# Fitting a minibinder to a hydrogenase maturation protease

The target was a hydrogenase maturation protease from Thermoproteaceae, one of a family of enzymes that trim the large subunit of nickel-iron hydrogenases during assembly. The sequence used may represent a single domain.

Target sequence: MGDMAVGLRVGELLNNVINDDRIKLIDVSMDALSAVDLINRENPDVVILIGAKRRSRPKGTIEILKPDLNPPSNPLEANDLLRPSLDGRVCITDVPNGIRVLGTTAREIWLVECEPPYDEPYIGLSEEGERCAQRMMHEVLDLIRKYIDT

The site was a largely helical surface mixing greasy side chains with charged and polar ones. A 69-residue minibinder lay against it, mainly through its second and third helices.

Starting binder: NPFYEPMKKLLPKIKDEETREKIRENFELLYERYDRELEEKGYDPEEAERYYSIAKKRADKLSELLKKQ

Co-folded model of the target and the binder:
Amino acid sequence: MGDMAVGLRVGELLNNVINDDRIKLIDVSMDALSAVDLINRENPDVVILIGAKRRSRPKGTIEILKPDLNPPSNPLEANDLLRPSLDGRVCITDVPNGIRVLGTTAREIWLVECEPPYDEPYIGLSEEGERCAQRMMHEVLDLIRKYIDT
Amino acid sequence: NPFYEPMKKLLPKIKDEETREKIRENFELLYERYDRELEEKGYDPEEAERYYSIAKKRADKLSELLKKQ
């Protein structure tokens, strides 16, 4: 599974420290449309998507980004955005593509990404991957404080 | 099959054969994915209904975009 599993690790870390019913932690490792459906059933104001994404950045780079949410203009574009992965893996960016087609109640959507240090299928998180997860958890908590305060 | 019913209603509205086939192919891939996931969950009726709803939302959005063309 390697360092591509960093998002799941961040979820575990957040689950240990968050004690607020306004925050829902959702595992979105299923199909992107199913993920969007689960998200939208919660009627969120804010969505924070957390995971690894290869973007040719230095290994272990953490970025907080706003995804492109422009809706598709024609049926083929929408169909392409919703193309299921043949191997069943969901990339963190597949969820915003599903939102571009199906919409969401959320007024803000964030991506908290890590450039994966190592991606070996038979190894759990590396030491660098764990450090990324810890740093990402703090970034997510900082984002949450902007909305749930006081 | 409630999963396929929304697509069966959509496909006749698409006149270009190549476009229709591309949309059908992606819908079939989605069905294979969902059937596998339902099998892992013991064919839970509540999950099956959710997946049927997703198939309907997908077809409805594609139909909406066809009208805007």
């Amino acid at each position: 599974m390697g360092d591509m599993a960093v998002g799941l690790r961040v979820g575990e870390l957040l689950n240990n420290v968050i004690n607020d019913d306004r925050i829902k932690l959702i595992d979105v490792s299923m199909d992107a449309l199913s993920a969007v459906d689960l998200i939208n059933r919660e009627n969120p104001d804010v969505v924070i998507l957390i995971g690894a994404k290869r973007r040719s950045r230095p290994k272990g780079t953490i970025e907080i980004l706003k995804p492109d949410l422009n809706p598709p203009s024609n049926p083929l574009e929408a169909n392409d955005l919703l193309r299921p992965s043949l191997d069943g893996r969901v990339c963190i960016t597949d969820v915003p593509n599903g939102i571009r087609v199906l919409g969401t109640t959320a007024r803000e959507i964030w991506l908290v990404e890590c450039e994966p240090p190592y991606d070996e299928p038979y190894i759990g998180l590396s030491e660098e991957g764990e450090r990324c997860a810890q740093r990402m958890m703090h970034e997510v908590l900082d984002l949450i404080r902007k909305y749930i305060d006081t | 099959n409630p999963f396929y019913e929304p697509m069966k209603k959509l496909l006749p509205k698409i006149k270009d054969e190549e476009t229709r086939e591309k949309i059908r192919e992606n819908f079939e891939l989605l069905y294979e994915r969902y059937d596998r996931e339902l099998e892992e969950k013991g064919y839970d009726p509540e999950e099956a209904e959710r997946y049927y709803s997703i198939a309907k939302k997908r077809a409805d959005k594609l139909s909406e975009l066809l009208k805007k063309q």

Every structure and binding effect described here was computed, not measured. A script chose the swaps, and each mutant was built on and compared with the baseline, the best design up to that point.

## The ends of helix 3

Changing R to A at position 50 together with L to E at position 62 was predicted to hurt binding badly. The binder's R50 had formed a salt bridge with the target's D37, hydrogen-bonded to S34 and rested against L38 and R41, while its L62 had covered the target's P75. The mutant could not be placed reliably. Alanine cannot replace arginine's polar bonds, and glutamate puts a charge beside a nonpolar ring, so either swap might have been responsible.

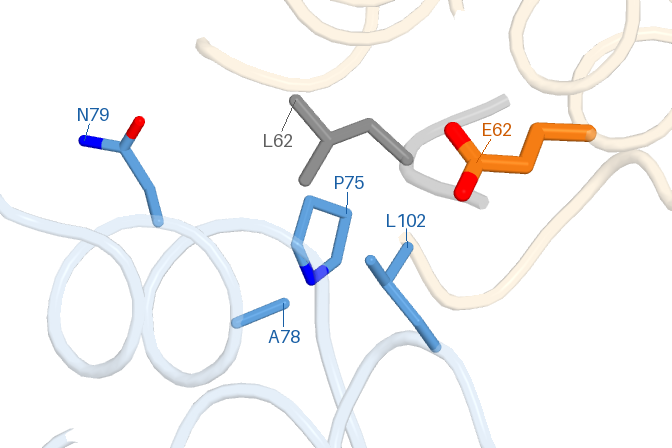
L to E at position 62, overlaid on the earlier design's pose near the target's P75, A78, N79 and L102, with the old side chain gray, the new one orange and target residues blue. Each close-up shows one of several predicted models, with close polar atoms joined by dashes; the discussion ignores those that don't recur across predictions.

## Helix 2 beside the target's D31

With R to I at position 33 in place, predicted binding stayed level. The arginine had paired with the target's D31, touched G88 and hydrogen-bonded to the backbone of S85. Isoleucine only grazed the target's P84, S85 and L86, which suggested that those polar bonds had offered little net benefit. The baseline kept its arginine.

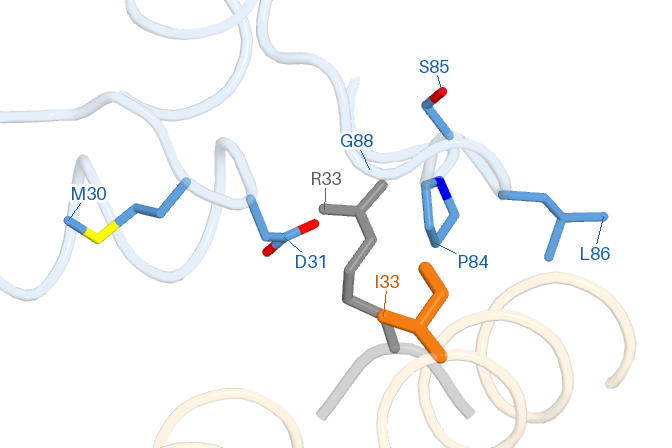
R to I at position 33, with the target's M30, D31 and P84 to L86.

R to Y at position 33 left the binder's modelled hold looser than the baseline's, and its position on the target uncertain. The salt bridge to the target's D31 was no longer possible, but isoleucine had given that up without penalty. The rigid ring may have been awkward to accommodate in this design.

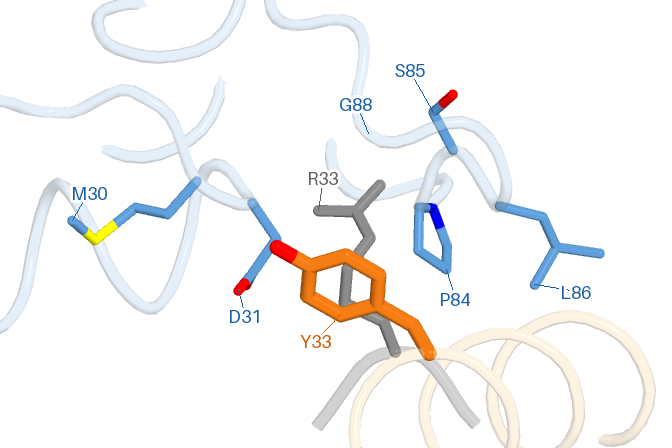
R to Y at position 33, near the target's D31, S85, L86 and G88.

## Along helix 3

According to the structural model, S to T at position 53 decreased binding. The serine had made no consistent contact with the target, and the mutant gave no dependable pose, so the contacts did not explain the loss.

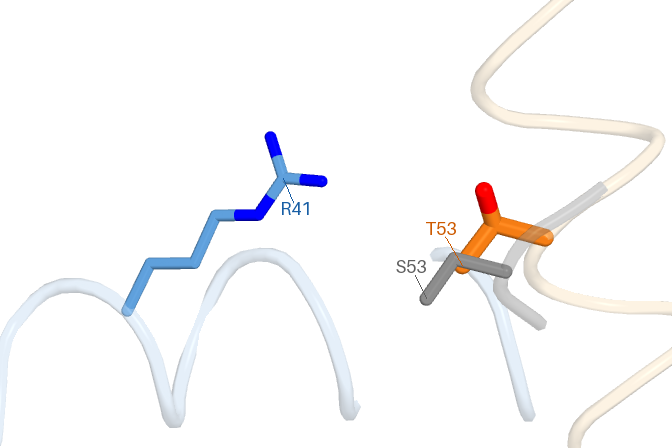
S to T at position 53, with the target's R41.

If K to Y was made at position 61, the binder was expected to bind worse. The lysine had leaned on the target's V101, as its long hydrocarbon stem allows. No trustworthy arrangement emerged with tyrosine, whose broad ring may have fitted less easily than a flexible chain.

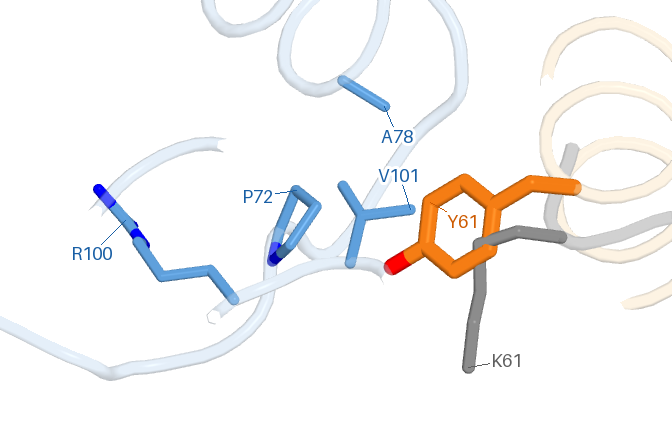
K to Y at position 61, among the target's P72, A78, R100 and V101.

Against the baseline, L to V at position 66 was predicted to leave binding unchanged. Both side chains rested on the target's P75, so a shorter nonpolar group appeared sufficient. Leucine was retained.

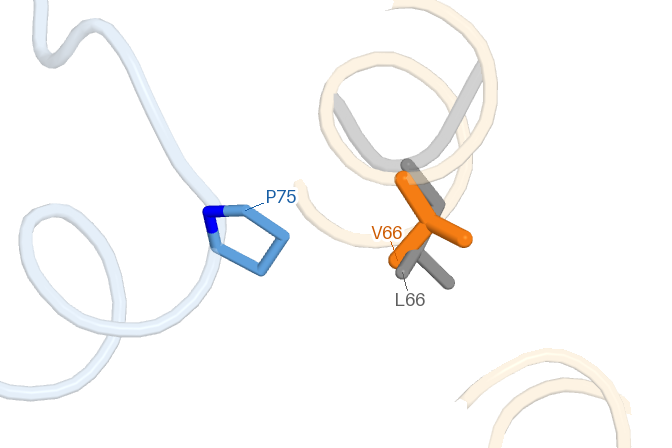
L to V at position 66, beside the target's P75.

Changing I to V at position 54 along with L to I at position 65 hurt predicted binding. The binder's I54 had sat on the target's L33, S34 and D37, and its L65 on P72, N74 and P75. The mutant's placement was unresolved. Valine removes a carbon, while isoleucine moves the branch closer to the backbone. Either could have spoiled a close fit, and both were discarded.

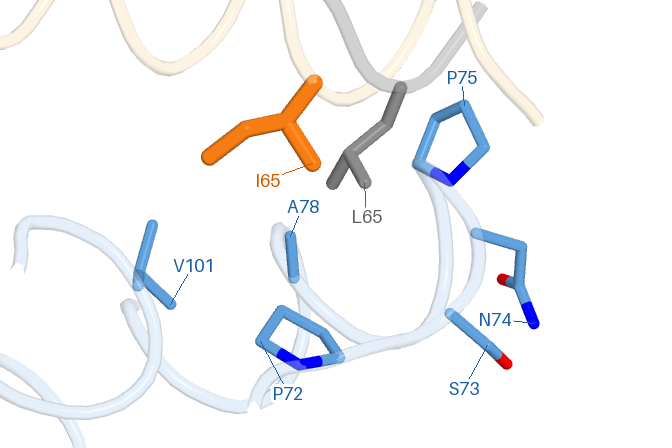
L to I at position 65, overlaid on the earlier design's pose near the target's P72 to P75, A78 and V101.

## Around the target's L33

With L to I at position 30 and R to Y at position 58 in place, predicted binding rose sharply, and this mutant became the baseline. The binder's residue 30 traded contact with the target's P84 for L33 and L86. At binder position 58, tyrosine preserved arginine's contacts with the target's L33 and L82 and its hydrogen bond to N79, and also reached V101. An aromatic ring with a polar tip plausibly suited this greasy patch better than a charge, although this pair alone could not show which swap mattered.

Contacts along helix 2 also shifted. The binder's E25 gained a salt bridge with the target's R83, its N26 switched from R83 to L86, and its L29 from P84 to R83.

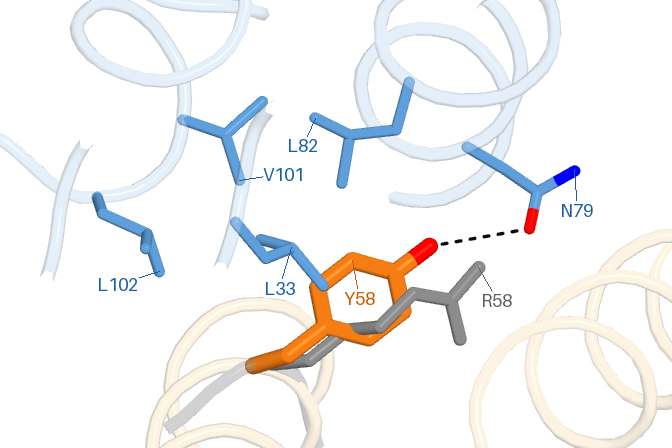
R to Y at position 58, with the target's L33, N79, L82, V101 and L102.

I to Y at position 54 left the computed hold looser than the baseline's. Tyrosine still met the target's L33 and S34 but lost D37. The binder's Y34 also lost its contact and hydrogen bond with the target's D31, and its R50 stopped packing against D37. Although the binder's N26 regained the target's R83, the larger ring seemed to have unsettled neighboring contacts.

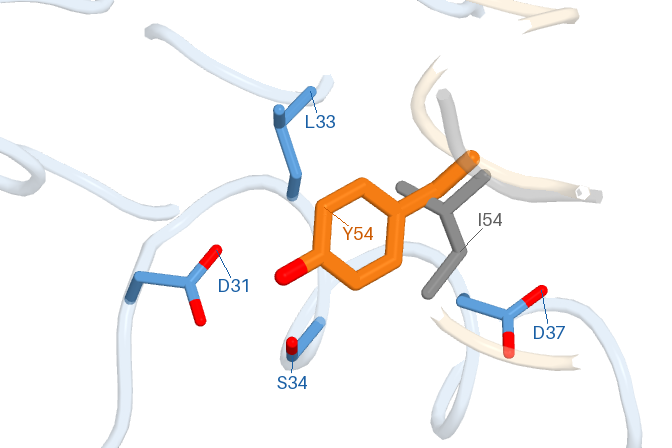
I to Y at position 54, with the target's D31, L33, S34 and D37.

## The flanks near the target's L86 and P75

According to the model, R to Y at position 33 combined with L to A at position 66 left binding about the same. In this baseline, the binder's R33 touched the target's D31 and L86 and hydrogen-bonded to the backbone of S85, L86 and G88. Tyrosine lay against D31, D87 and G88 without those bonds, while the binder's A66 only brushed the target's P75.

Gains and losses elsewhere may have cancelled. The binder's Y34 picked up a hydrogen bond to the target's S34 as its R50 lost one, for example, and its Y58 slipped off the target's V101. Neither swap was kept.

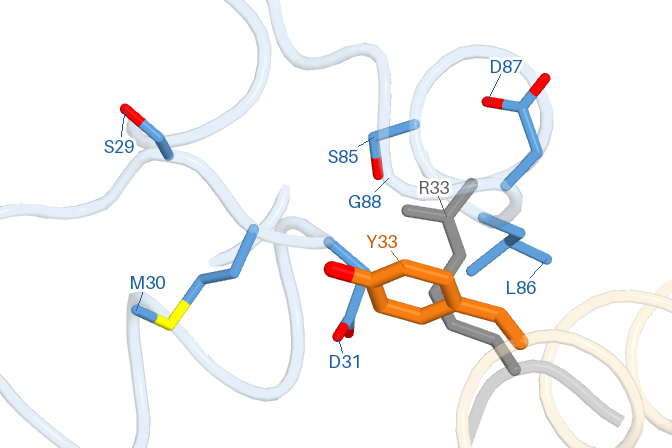
R to Y at position 33, near the target's M30, D31 and S85 to G88.

If L to V at position 66 was made on this baseline, the binder was predicted to bind equally well. Valine again preserved leucine's contact with the target's P75, leaving no advantage to carry forward.

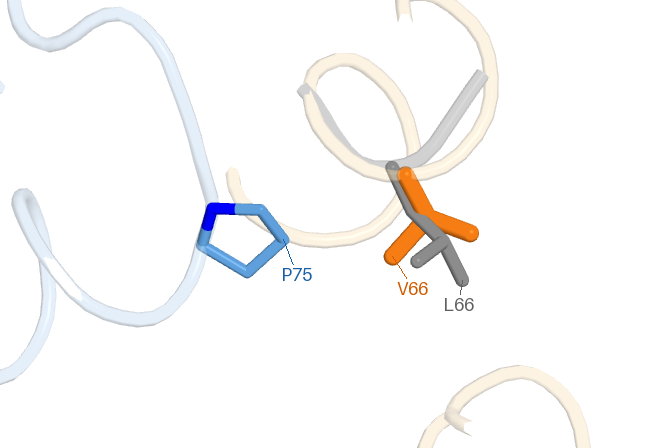
L to V at position 66, with the target's P75.

Against the baseline, R to N at position 33 was expected to give an equivalent binder. Asparagine made only glancing contact with the target's L86 and none of arginine's backbone hydrogen bonds. Those bonds had perhaps barely repaid the cost of immobilizing a long side chain and stripping away its water. The swap was not adopted.

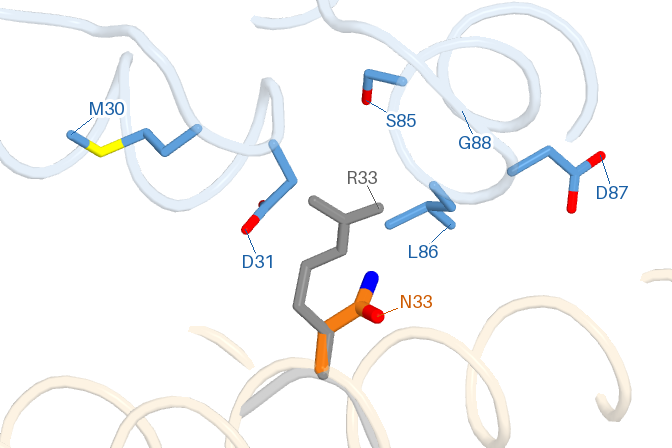
R to N at position 33, beside the target's M30, D31 and S85 to G88.

The T to I change at position 19 was neutral for predicted binding. Both residues touched the target's L76, and the greasier isoleucine found no additional partner. Threonine stayed.

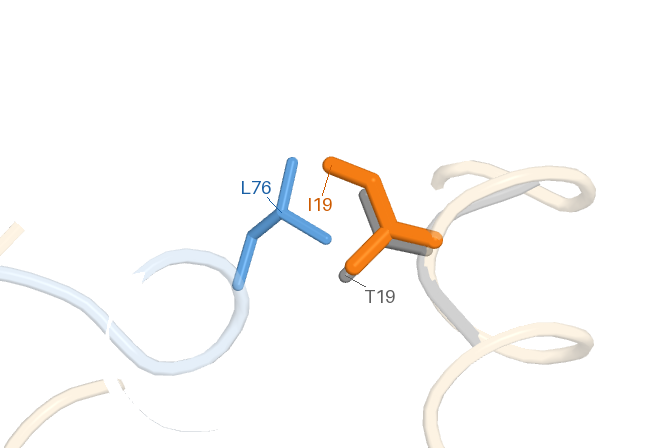
T to I at position 19, next to the target's L76.

With R to I at position 33 in place on this baseline, predicted binding rose, and the swap was carried forward. Isoleucine gave up arginine's contact with the target's D31 and its backbone hydrogen bonds, and settled against M30 and L86, both natural partners for a hydrocarbon side chain. The same swap had been neutral in the starting design, where it only skimmed the surface. The intervening changes at binder positions 30 and 58 had probably brought this patch within reach.

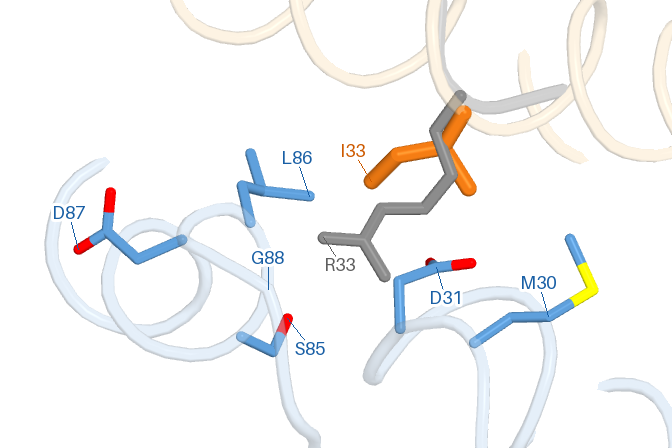
R to I at position 33, with the target's M30, D31 and S85 to G88.

L to V at position 66 left the modelled hold as it was in the updated baseline. Either residue covered the target's P75, reinforcing the impression that length mattered little here. Leucine remained.

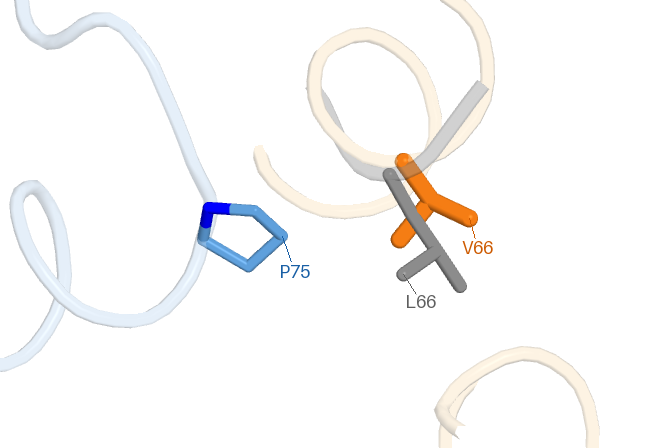
L to V at position 66, shown against the target's P75.

## The middle and end of helix 2

According to the structural model, I to L at position 30 increased binding, and this return to the original residue set a new baseline. Isoleucine had by then touched only the target's L86, whereas leucine reached D31, L33 and L86. Leucine branches farther from the backbone and generally suits helices better, and either property may have helped. The result also pointed to the binder's Y58 as the likely source of the earlier paired gain.

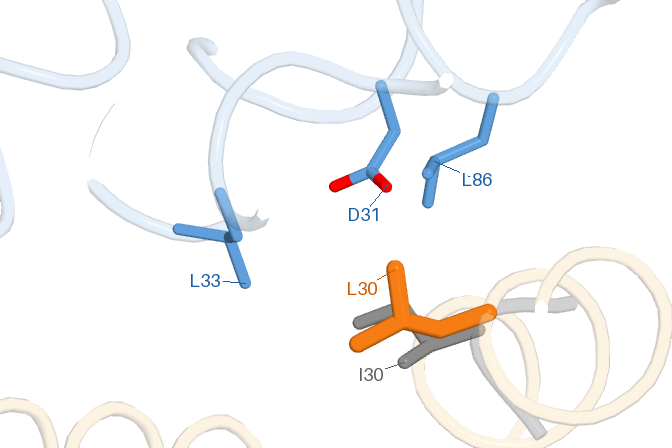
I to L at position 30, with the target's D31, L33 and L86.

If E to K was made at position 39, the binder was expected to bind equally well. Neither side chain engaged the target consistently, so the charge reversal had no obvious partner to attract or repel. Glutamate was kept.

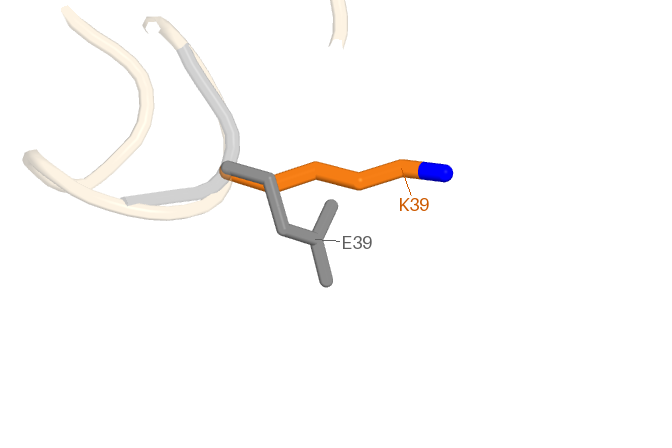
E to K at position 39, with no target residue close enough to be drawn.

## What this target wants

The best design overall differed from the start only by R to I at position 33 and R to Y at position 58. It was predicted to bind far better, with a confidently modelled interface.

Final binder: NPFYEPMKKLLPKIKDEETREKIRENFELLYEIYDRELEEKGYDPEEAERYYSIAKKYADKLSELLKKQ

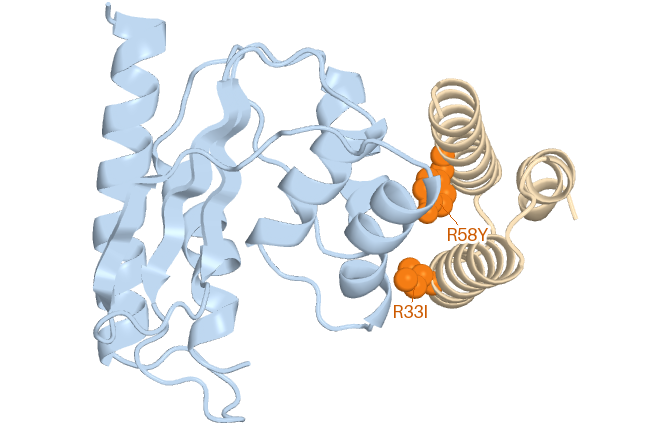
The whole final complex, with the target pale blue, the binder pale orange and side chains that differ from the start as orange spheres.

The predictions favored nonpolar packing in the middle of the site. Binder position 58 did best with tyrosine, which covered the target's L33, L82 and V101 while hydrogen-bonding to N79. With that ring present, binder position 33 preferred isoleucine against the target's M30 and L86, and position 30 preferred leucine against L33 and L86.

Polar contacts framed this center. The binder's R50 and K57 paired with the target's D37, its E25 with R83, and its N26 and Y34 hydrogen-bonded to N79 and D31 respectively, though none was tested alone. Farther along, the binder's L62, L65 and L66 formed a greasy cover for the target's P75. Binder position 66 tolerated valine, and the swaps at 19 and 39 made little difference.

The predictions argued against tyrosine at binder positions 54 and 61, threonine at 53, and the pairs A50 with E62 and V54 with I65. Above all, they favored matching each side chain to its local patch, and revisiting a neutral swap once its neighbors had changed.